Nanobody designs against an AlpA family phage regulatory protein

The target, an AlpA family phage regulatory protein from Sphingomonadales: MSSAPRRFVSDFITVSEFAELARMSRRSLDRLRQRRPDGFPTEYDFGTGEAKQSRQPRFKLEEVRAWLDSRALW

The starting nanobody (VHH): QVQLQESGGGLVQAGGSLRLSCAASGTTVSSNSMGWYRQAPGKEREFVATILRSGLTVYADSVKGRFTISRDNAKNTVYLQMNSLKPEDTAVYYCAVFELDDGPQDYWGQGTQVTVSS

The predicted pose of the binder on its target:
């Protein structure tokens, strides 16, 4: 019996990890996050509280990969 | 000055294994994202694997499950373990470091040839 994949841990990445994969500065990625071009990956909030400072933005790795592929950014 | 030196390439039969090494100087492998890319004759360079500062690893679909990227911070070295090699894995393999702070800077090694015979 093979070990189960760790899907939830490997399926979501931080904003900093997205910037690293895309090989862009955090500033450049934040501009895209604000502009929200068509097909840009969905942001998910993994924050546990209601305060703004508790926000934990995440992206699905599969959506990030698809977006990078569509832009030939790899 | 950043320098990357790949080693471990060679000729191997299909189904075999190779381990590539990338020794870095002038930069710290744990402080940057490190990657492996490859280029076959007549083709564009393609992404193979990366290891992020957090330790998260990401692989091209064509190598997932067969290749493993890792790093040894004490030796300032990144590895690519390649198992179940296929003829389509034949390429020059390049190690890269991506320094994004203070503007994007990419540094590349000279490449190491991997040839997989059927």
């Amino acid at each position: 019996m093979s070990s189960a994949p760790r899907r939830f841990v490997s399926d979501f990445i931080t904003v900093s990890e997205f910037a690293e994969l895309a090989r862009m500065s955090r500033r450049s990625l934040d501009r895209l996050r604000q502009r929200r071009p068509d097909g840009f990956p969905t942001e998910y909030d993994f924050g546990t509280g209601e305060a703004k400072q508790s926000r934990q933005p995440r992206f699905k790795l599969e959506e990030v990969r698809a977006w990078l592929d569509s832009r030939a950014l790899w | 000055q950043v320098q990357l030196q790949e080693s471990g390439g060679g000729l191997v039969q299909a189904g075999g294994s190779l381990r590539l090494s990338c020794a870095a100087s002038g930069t710290t492998v744990s402080s940057n994202s490190m990657g492996w890319y490859r280029q076959a004759p007549g083709k564009e360079r393609e992404f193979v694997a990366t290891i992020l500062r957090s330790g998260l690893t990401v692989y091209a679909d064509s190598v997932k499950g067969r290749f493993t990227i890792s790093r040894d911070n004490a030796k300032n070295t990144v590895y690519l373990q390649m198992n179940s090699l296929k003829p389509e894995d034949t390429a020059v393999y390049y190690c890269a470091v991506f320094e994004l702070d203070d503007g994007p800077q990419d540094y590349w090694g000279q490449g190491t040839q991997v040839t997989v015979s059927s």

The site combined helical target residues (E17, A19, E20, L21, L61, R65) with loop residues (I13, R23, M24, S25, W74). The nanobody met it mainly through CDR2, while CDR3 lay against target E20 and R23. In the framework, F47 rested on target W74 and D61 formed a salt bridge with target R65.

All structures and binding changes here are a computer model's predictions, not laboratory observations. Numbering is sequential along each chain, with no antibody scheme. Edits always refer to the binder, and the starting nanobody was the first running best.

Design 1. L52F and T57A in CDR2 were combined with D102S in CDR3. L52 had nestled against target E17, E20 and L21, while T57 and D102 had no stable contact. The design ranked far worse, with no reliable pose. A rigid phenyl ring may not fit where leucine lay against the helix.

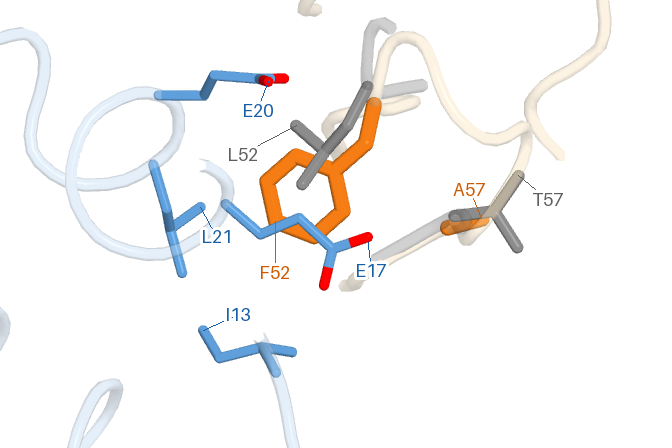
L52F and T57A near target I13, E17, E20 and L21, with old side chains gray, new ones orange and target residues blue. Dashes in these pictures mark polar contacts in a single prediction; the discussion ignores those that don't recur across predictions.

Design 2. L52F and D102S were tried without T57A, again replacing the leucine on the target helix and an aspartate with no partner. Predicted affinity fell sharply, and the binder could not be placed with confidence. The loss therefore did not require T57A, and L52F was the likelier cause.

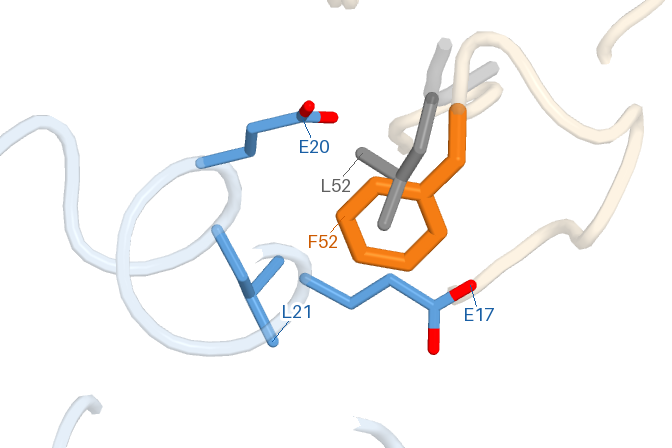
L52F beside target E17, E20 and L21.

Design 3. S33D in CDR1 came with L56N and Y59I in CDR2. S33 had grazed target E20, L56 had leaned on target I13, and Y59 had made a backbone hydrogen bond to target R65. The set was predicted to weaken binding greatly and gave no dependable pose. Aspartate could repel target E20, and asparagine is a poor partner for isoleucine.

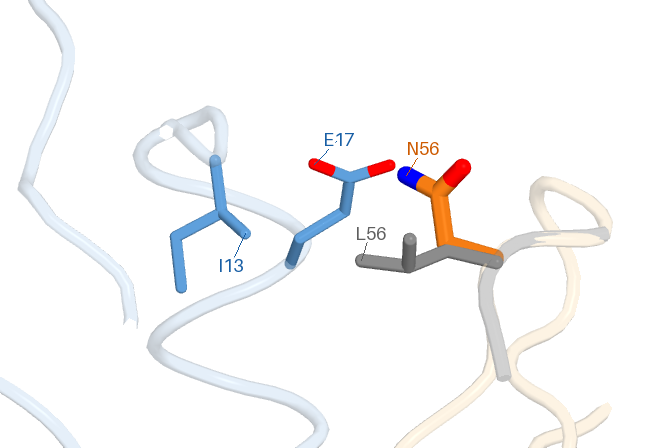
L56N, laid onto the earlier pose, near target I13 and E17.

Design 4. M34N in CDR1 and Q105I in CDR3, both at positions without lasting contacts, joined L52F at the leucine touching target E17, E20 and L21. The design badly underperformed in silico and had no settled pose. L52F was the common thread with designs 1 and 2, though asparagine at the normally buried position 34 might also disturb the fold.

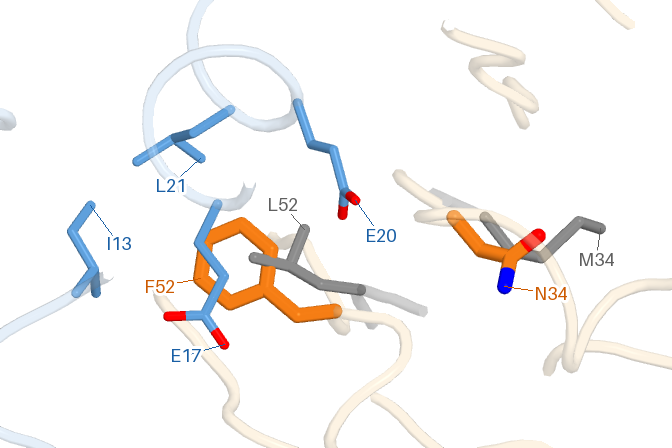
L52F and M34N with target I13, E17, E20 and L21.

Design 5. The edits were T50I and R53K in CDR2 and P104V in CDR3. T50 had brushed target L21, R53 had held target E20 through packing, a backbone hydrogen bond and a salt bridge, and P104 had no steady partner. The design ranked better and became the running best. V104 now packed against target R23 and M24, while I50 touched the target only lightly. K53 kept the packing and backbone bond but lost the salt bridge, and framework K64 no longer sat near the like-charged target R65. The added nonpolar contact and reduced repulsion may both have helped.

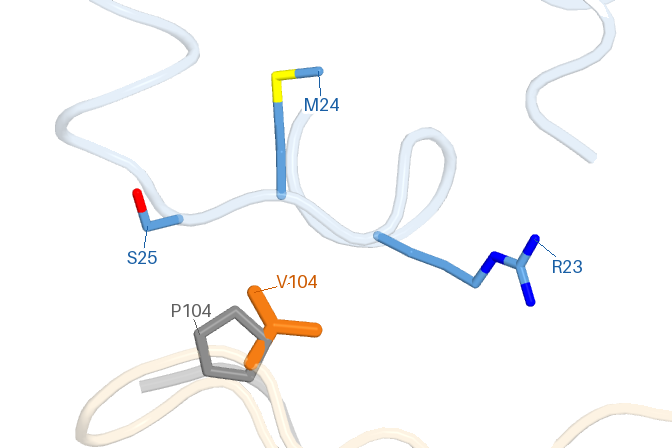
P104V beside target R23, M24 and S25.

Design 6. F98E and L100I changed CDR3, where F98 had lain against target R23 and L100 against target E20. A much weaker binder was expected, and no trustworthy pose emerged. Glutamate could in principle pair with arginine, but it lacks the broad face that a ring offers to arginine's flat end.

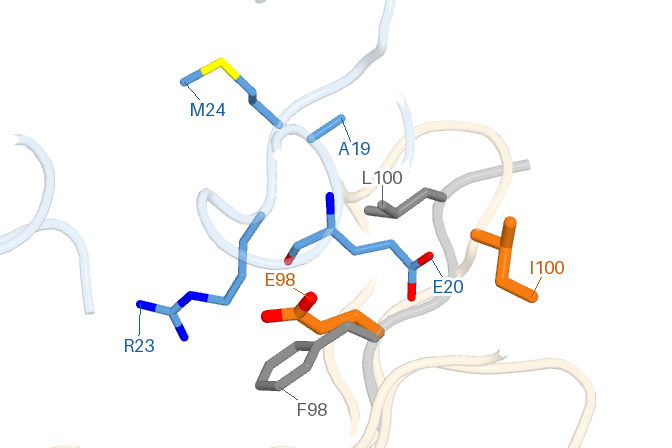
F98E and L100I, laid onto the earlier pose, with target A19, E20, R23 and M24.

Design 7. V58K in CDR2 was paired with V104I. V58 had sat among target L21, L61 and W74, and V104 against target R23 and M24. Predicted affinity dropped steeply, leaving the pose unresolved. Lysine was the likelier problem, bringing a long, charged chain into a hydrophobic patch near target R65.

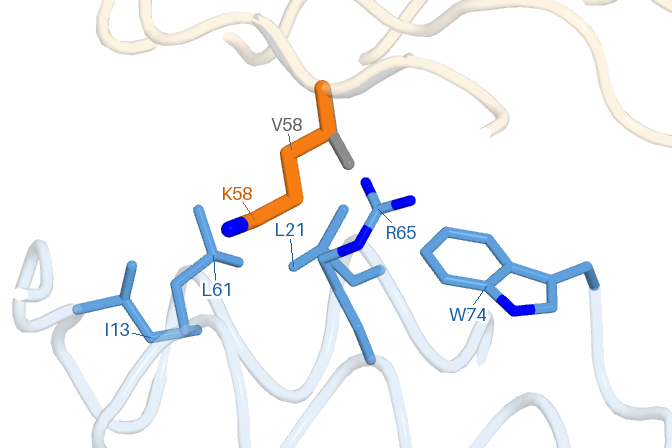
V58K, laid onto the earlier pose, among target I13, L21, L61, R65 and W74.

Design 8. I50V shortened a residue that skimmed target E20 and L21, and L100I reshaped one resting on target E20. The design ranked about the same, so the running best stayed. V50 still grazed target L21, and I100 kept the contact with target E20. This apparent tolerance of isoleucine pointed to F98E as the trouble in design 6.

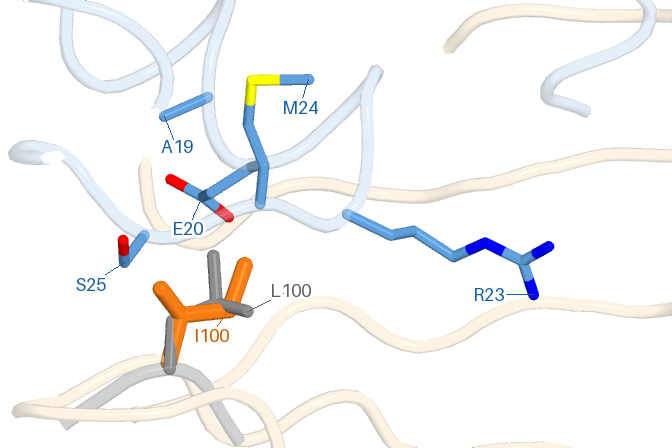
L100I beside target A19, E20, R23, M24 and S25.

Design 9. F98Y and V104L enlarged the CDR3 residues that touched target R23 and, for V104, target M24. The pair was predicted to weaken binding. Y98 packed on target R23 and M24 and hydrogen-bonded to the target backbone from R23 to S25. L104 shifted toward target M24 and S25, and binder D106 gained a salt bridge with target R23. These contacts did not explain the decline, although new polar bonds do not always repay the cost of shedding water.

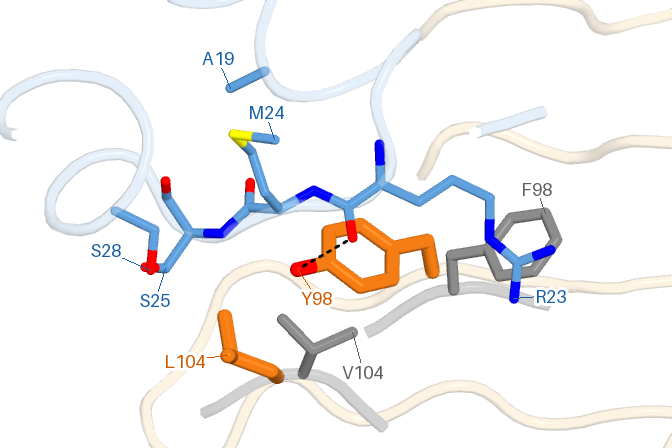
F98Y and V104L with target A19, R23, M24, S25 and S28.

Design 10. I50T restored the original threonine, alongside D102E and G103E in CDR3. I50 had only lightly touched target E20 and L21, and the other residues had no stable contacts. This design outperformed the running best in silico and replaced it. E102 formed a salt bridge with target R27, plausibly because glutamate reaches farther than aspartate. T50 brushed target L21 and E103 found no partner, but no edit could be credited alone.

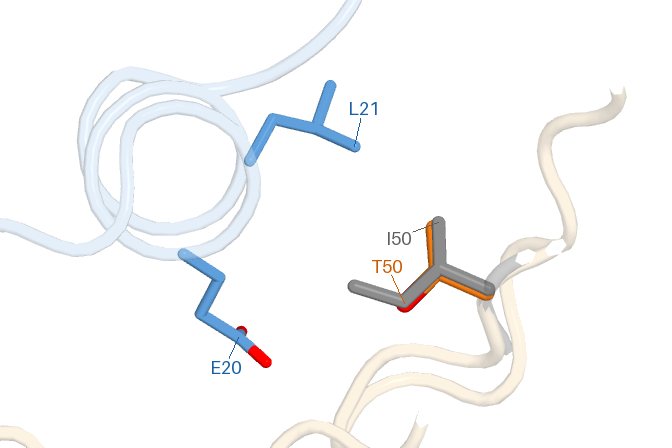
I50T near target E20 and L21.

Design 11. S54W and Y59Q altered CDR2, where S54 had hydrogen-bonded to target E17 and the backbone of Y59 to target R65. The design ranked far worse, without a credible pose. Tryptophan probably sacrificed the short hydroxyl bond and crowded the helix, whereas a backbone bond should depend less on the side chain.

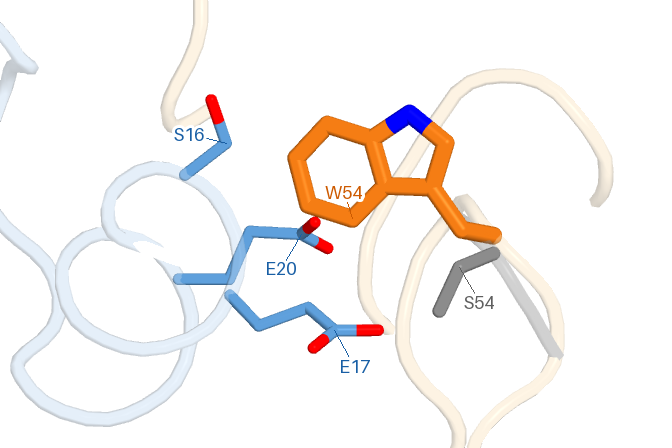
S54W, laid onto the earlier pose, beside target S16, E17 and E20.

Design 12. T50L, L52H and K53H all fell in CDR2. T50 had grazed target L21, L52 had packed along target E17, E20 and L21, and K53 had lain on target E20 and bonded to it through the backbone. Predicted affinity fell heavily, and no pose was convincing. Stiff, polar histidine rings may be poor substitutes for aliphatic chains on this helix.

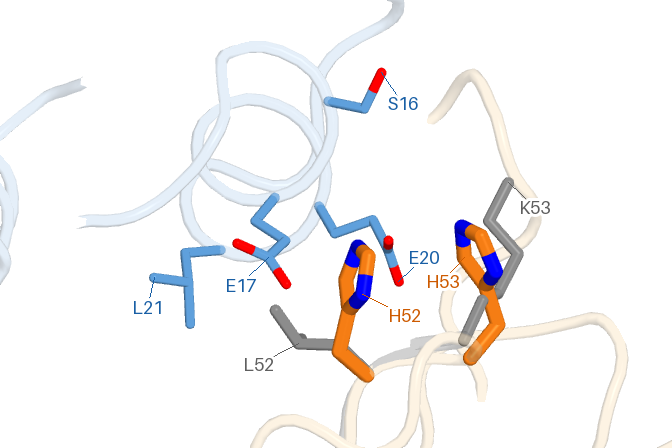
L52H and K53H, laid onto the earlier pose, with target S16, E17, E20 and L21.

Design 13. S33Y, S54Y and V58L each added bulk. S33 had rested on target E20, S54 had bonded to target E17, and V58 had contacted target L21, L61 and W74. The design was expected to be a far weaker binder, and its placement was uncertain. Crowding at any of these close contacts could account for that.

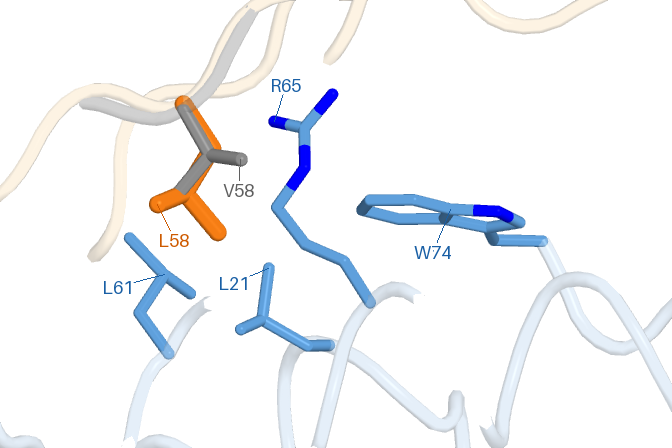
V58L, laid onto the earlier pose, among target L21, L61, R65 and W74.

Design 14. The edits were S33T, F98L and L100M. S33 had touched target E20, F98 target R23, and L100 both. The design underperformed in silico. T33 hydrogen-bonded to target E20, and L98 stayed on target R23. M100 packed on target A19 and E20 and made backbone bonds with target M24 and S25. Binder V58 reached target R65 and binder D106 paired with target R23, but V104 lost target M24. That loss, or the missing ring at 98, may have outweighed the gains.

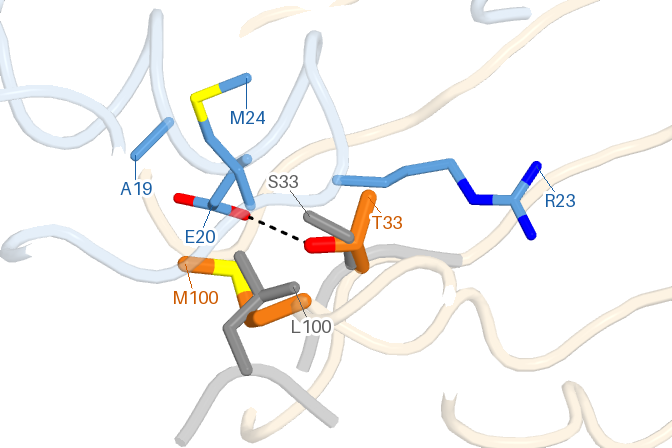
L100M and S33T with target A19, E20, R23 and M24.

Design 15. S33D was paired with L52I, at residues that had packed on target E20 and, for L52, on target E17 and L21 too. The edits were predicted to weaken binding severely, and no firm pose was found. As in design 3, charge repulsion was plausible, and isoleucine's earlier branch might also fit the helix poorly.

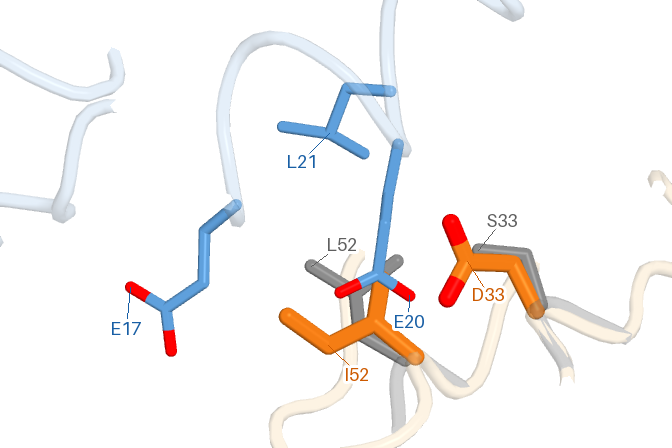
L52I and S33D, laid onto the earlier pose, with target E17, E20 and L21.

Design 16. E102Q and V104D changed the glutamate paired with target R27 and the valine packed on target R23 and M24. Predicted affinity fell. Q102 made no lasting contact, and D104 only skimmed target M24 and S25. Losing the salt bridge, the nonpolar packing or both probably caused the decline.

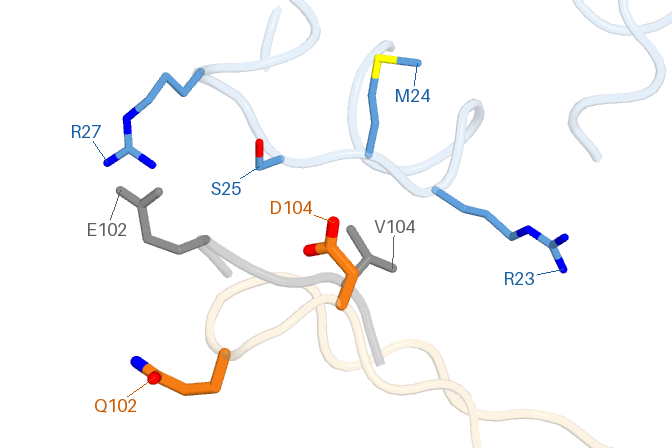
V104D and E102Q with target R23, M24, S25 and R27.

Design 17. Y59R was combined with L100I. Y59 had bonded through its backbone to target R65, and L100 had lain against target E20 and R23. The design ranked better and became the running best. R59 and I100 kept the same contacts, which left the gain unexplained. The unchanged ranking of design 8 hinted at Y59R, but that edit was never tested alone.

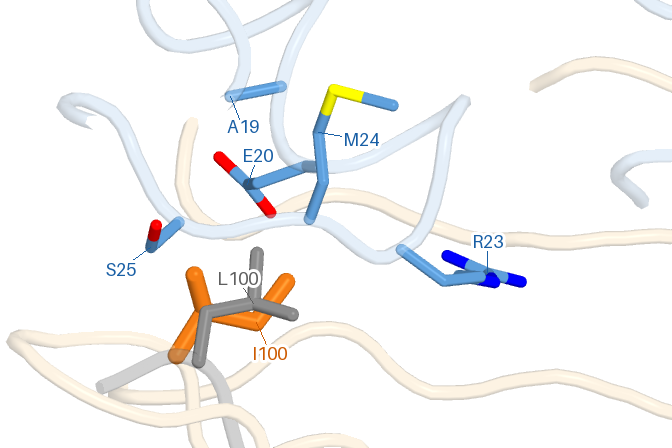
L100I with target A19, E20, R23, M24 and S25.

Design 17 was the best overall, carrying R53K, Y59R, L100I, D102E, G103E and P104V: QVQLQESGGGLVQAGGSLRLSCAASGTTVSSNSMGWYRQAPGKEREFVATILKSGLTVRADSVKGRFTISRDNAKNTVYLQMNSLKPEDTAVYYCAVFEIDEEVQDYWGQGTQVTVSS

It ranked far better than the start, with a moderately confident predicted interface. In the final model, binder S33, Y37 and T50 hydrogen-bonded to target R23. The salt bridge from binder E102 to target R27 was absent, so its value remained uncertain.

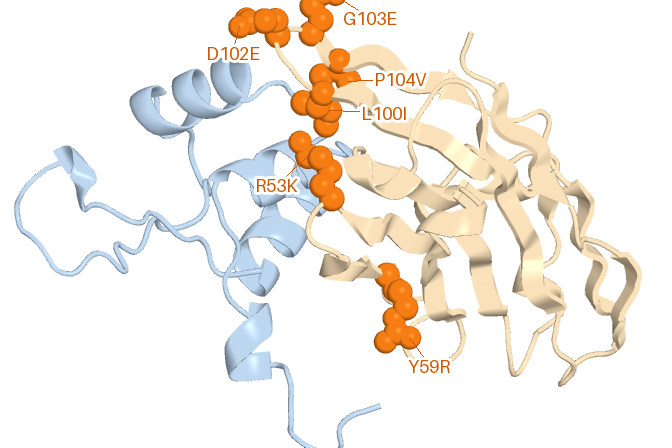
The final complex, with the target pale blue, the binder pale orange and side chains differing from the start as orange spheres.

Against this target, the predictions favored a close-fitting CDR2: leucine at 52 on target E17, E20 and L21, serine at 54 bonding to target E17, and compact valine at 58 among target L21, L61 and W74. Lysine at 53 and arginine at 59 preserved backbone bonds to target E20 and R65, supported by framework F47 on target W74 and D61 on target R65. Around target E20, R23 and M24, they favored nonpolar CDR3 packing, with phenylalanine at 98, leucine or isoleucine at 100 and valine at 104, plus small hydroxyl residues at 33 and 50. They disfavored designs that replaced L52, enlarged S54 or V58, or put acids at 33, 98 or 104. Since edits always came in groups, these preferences are inferences.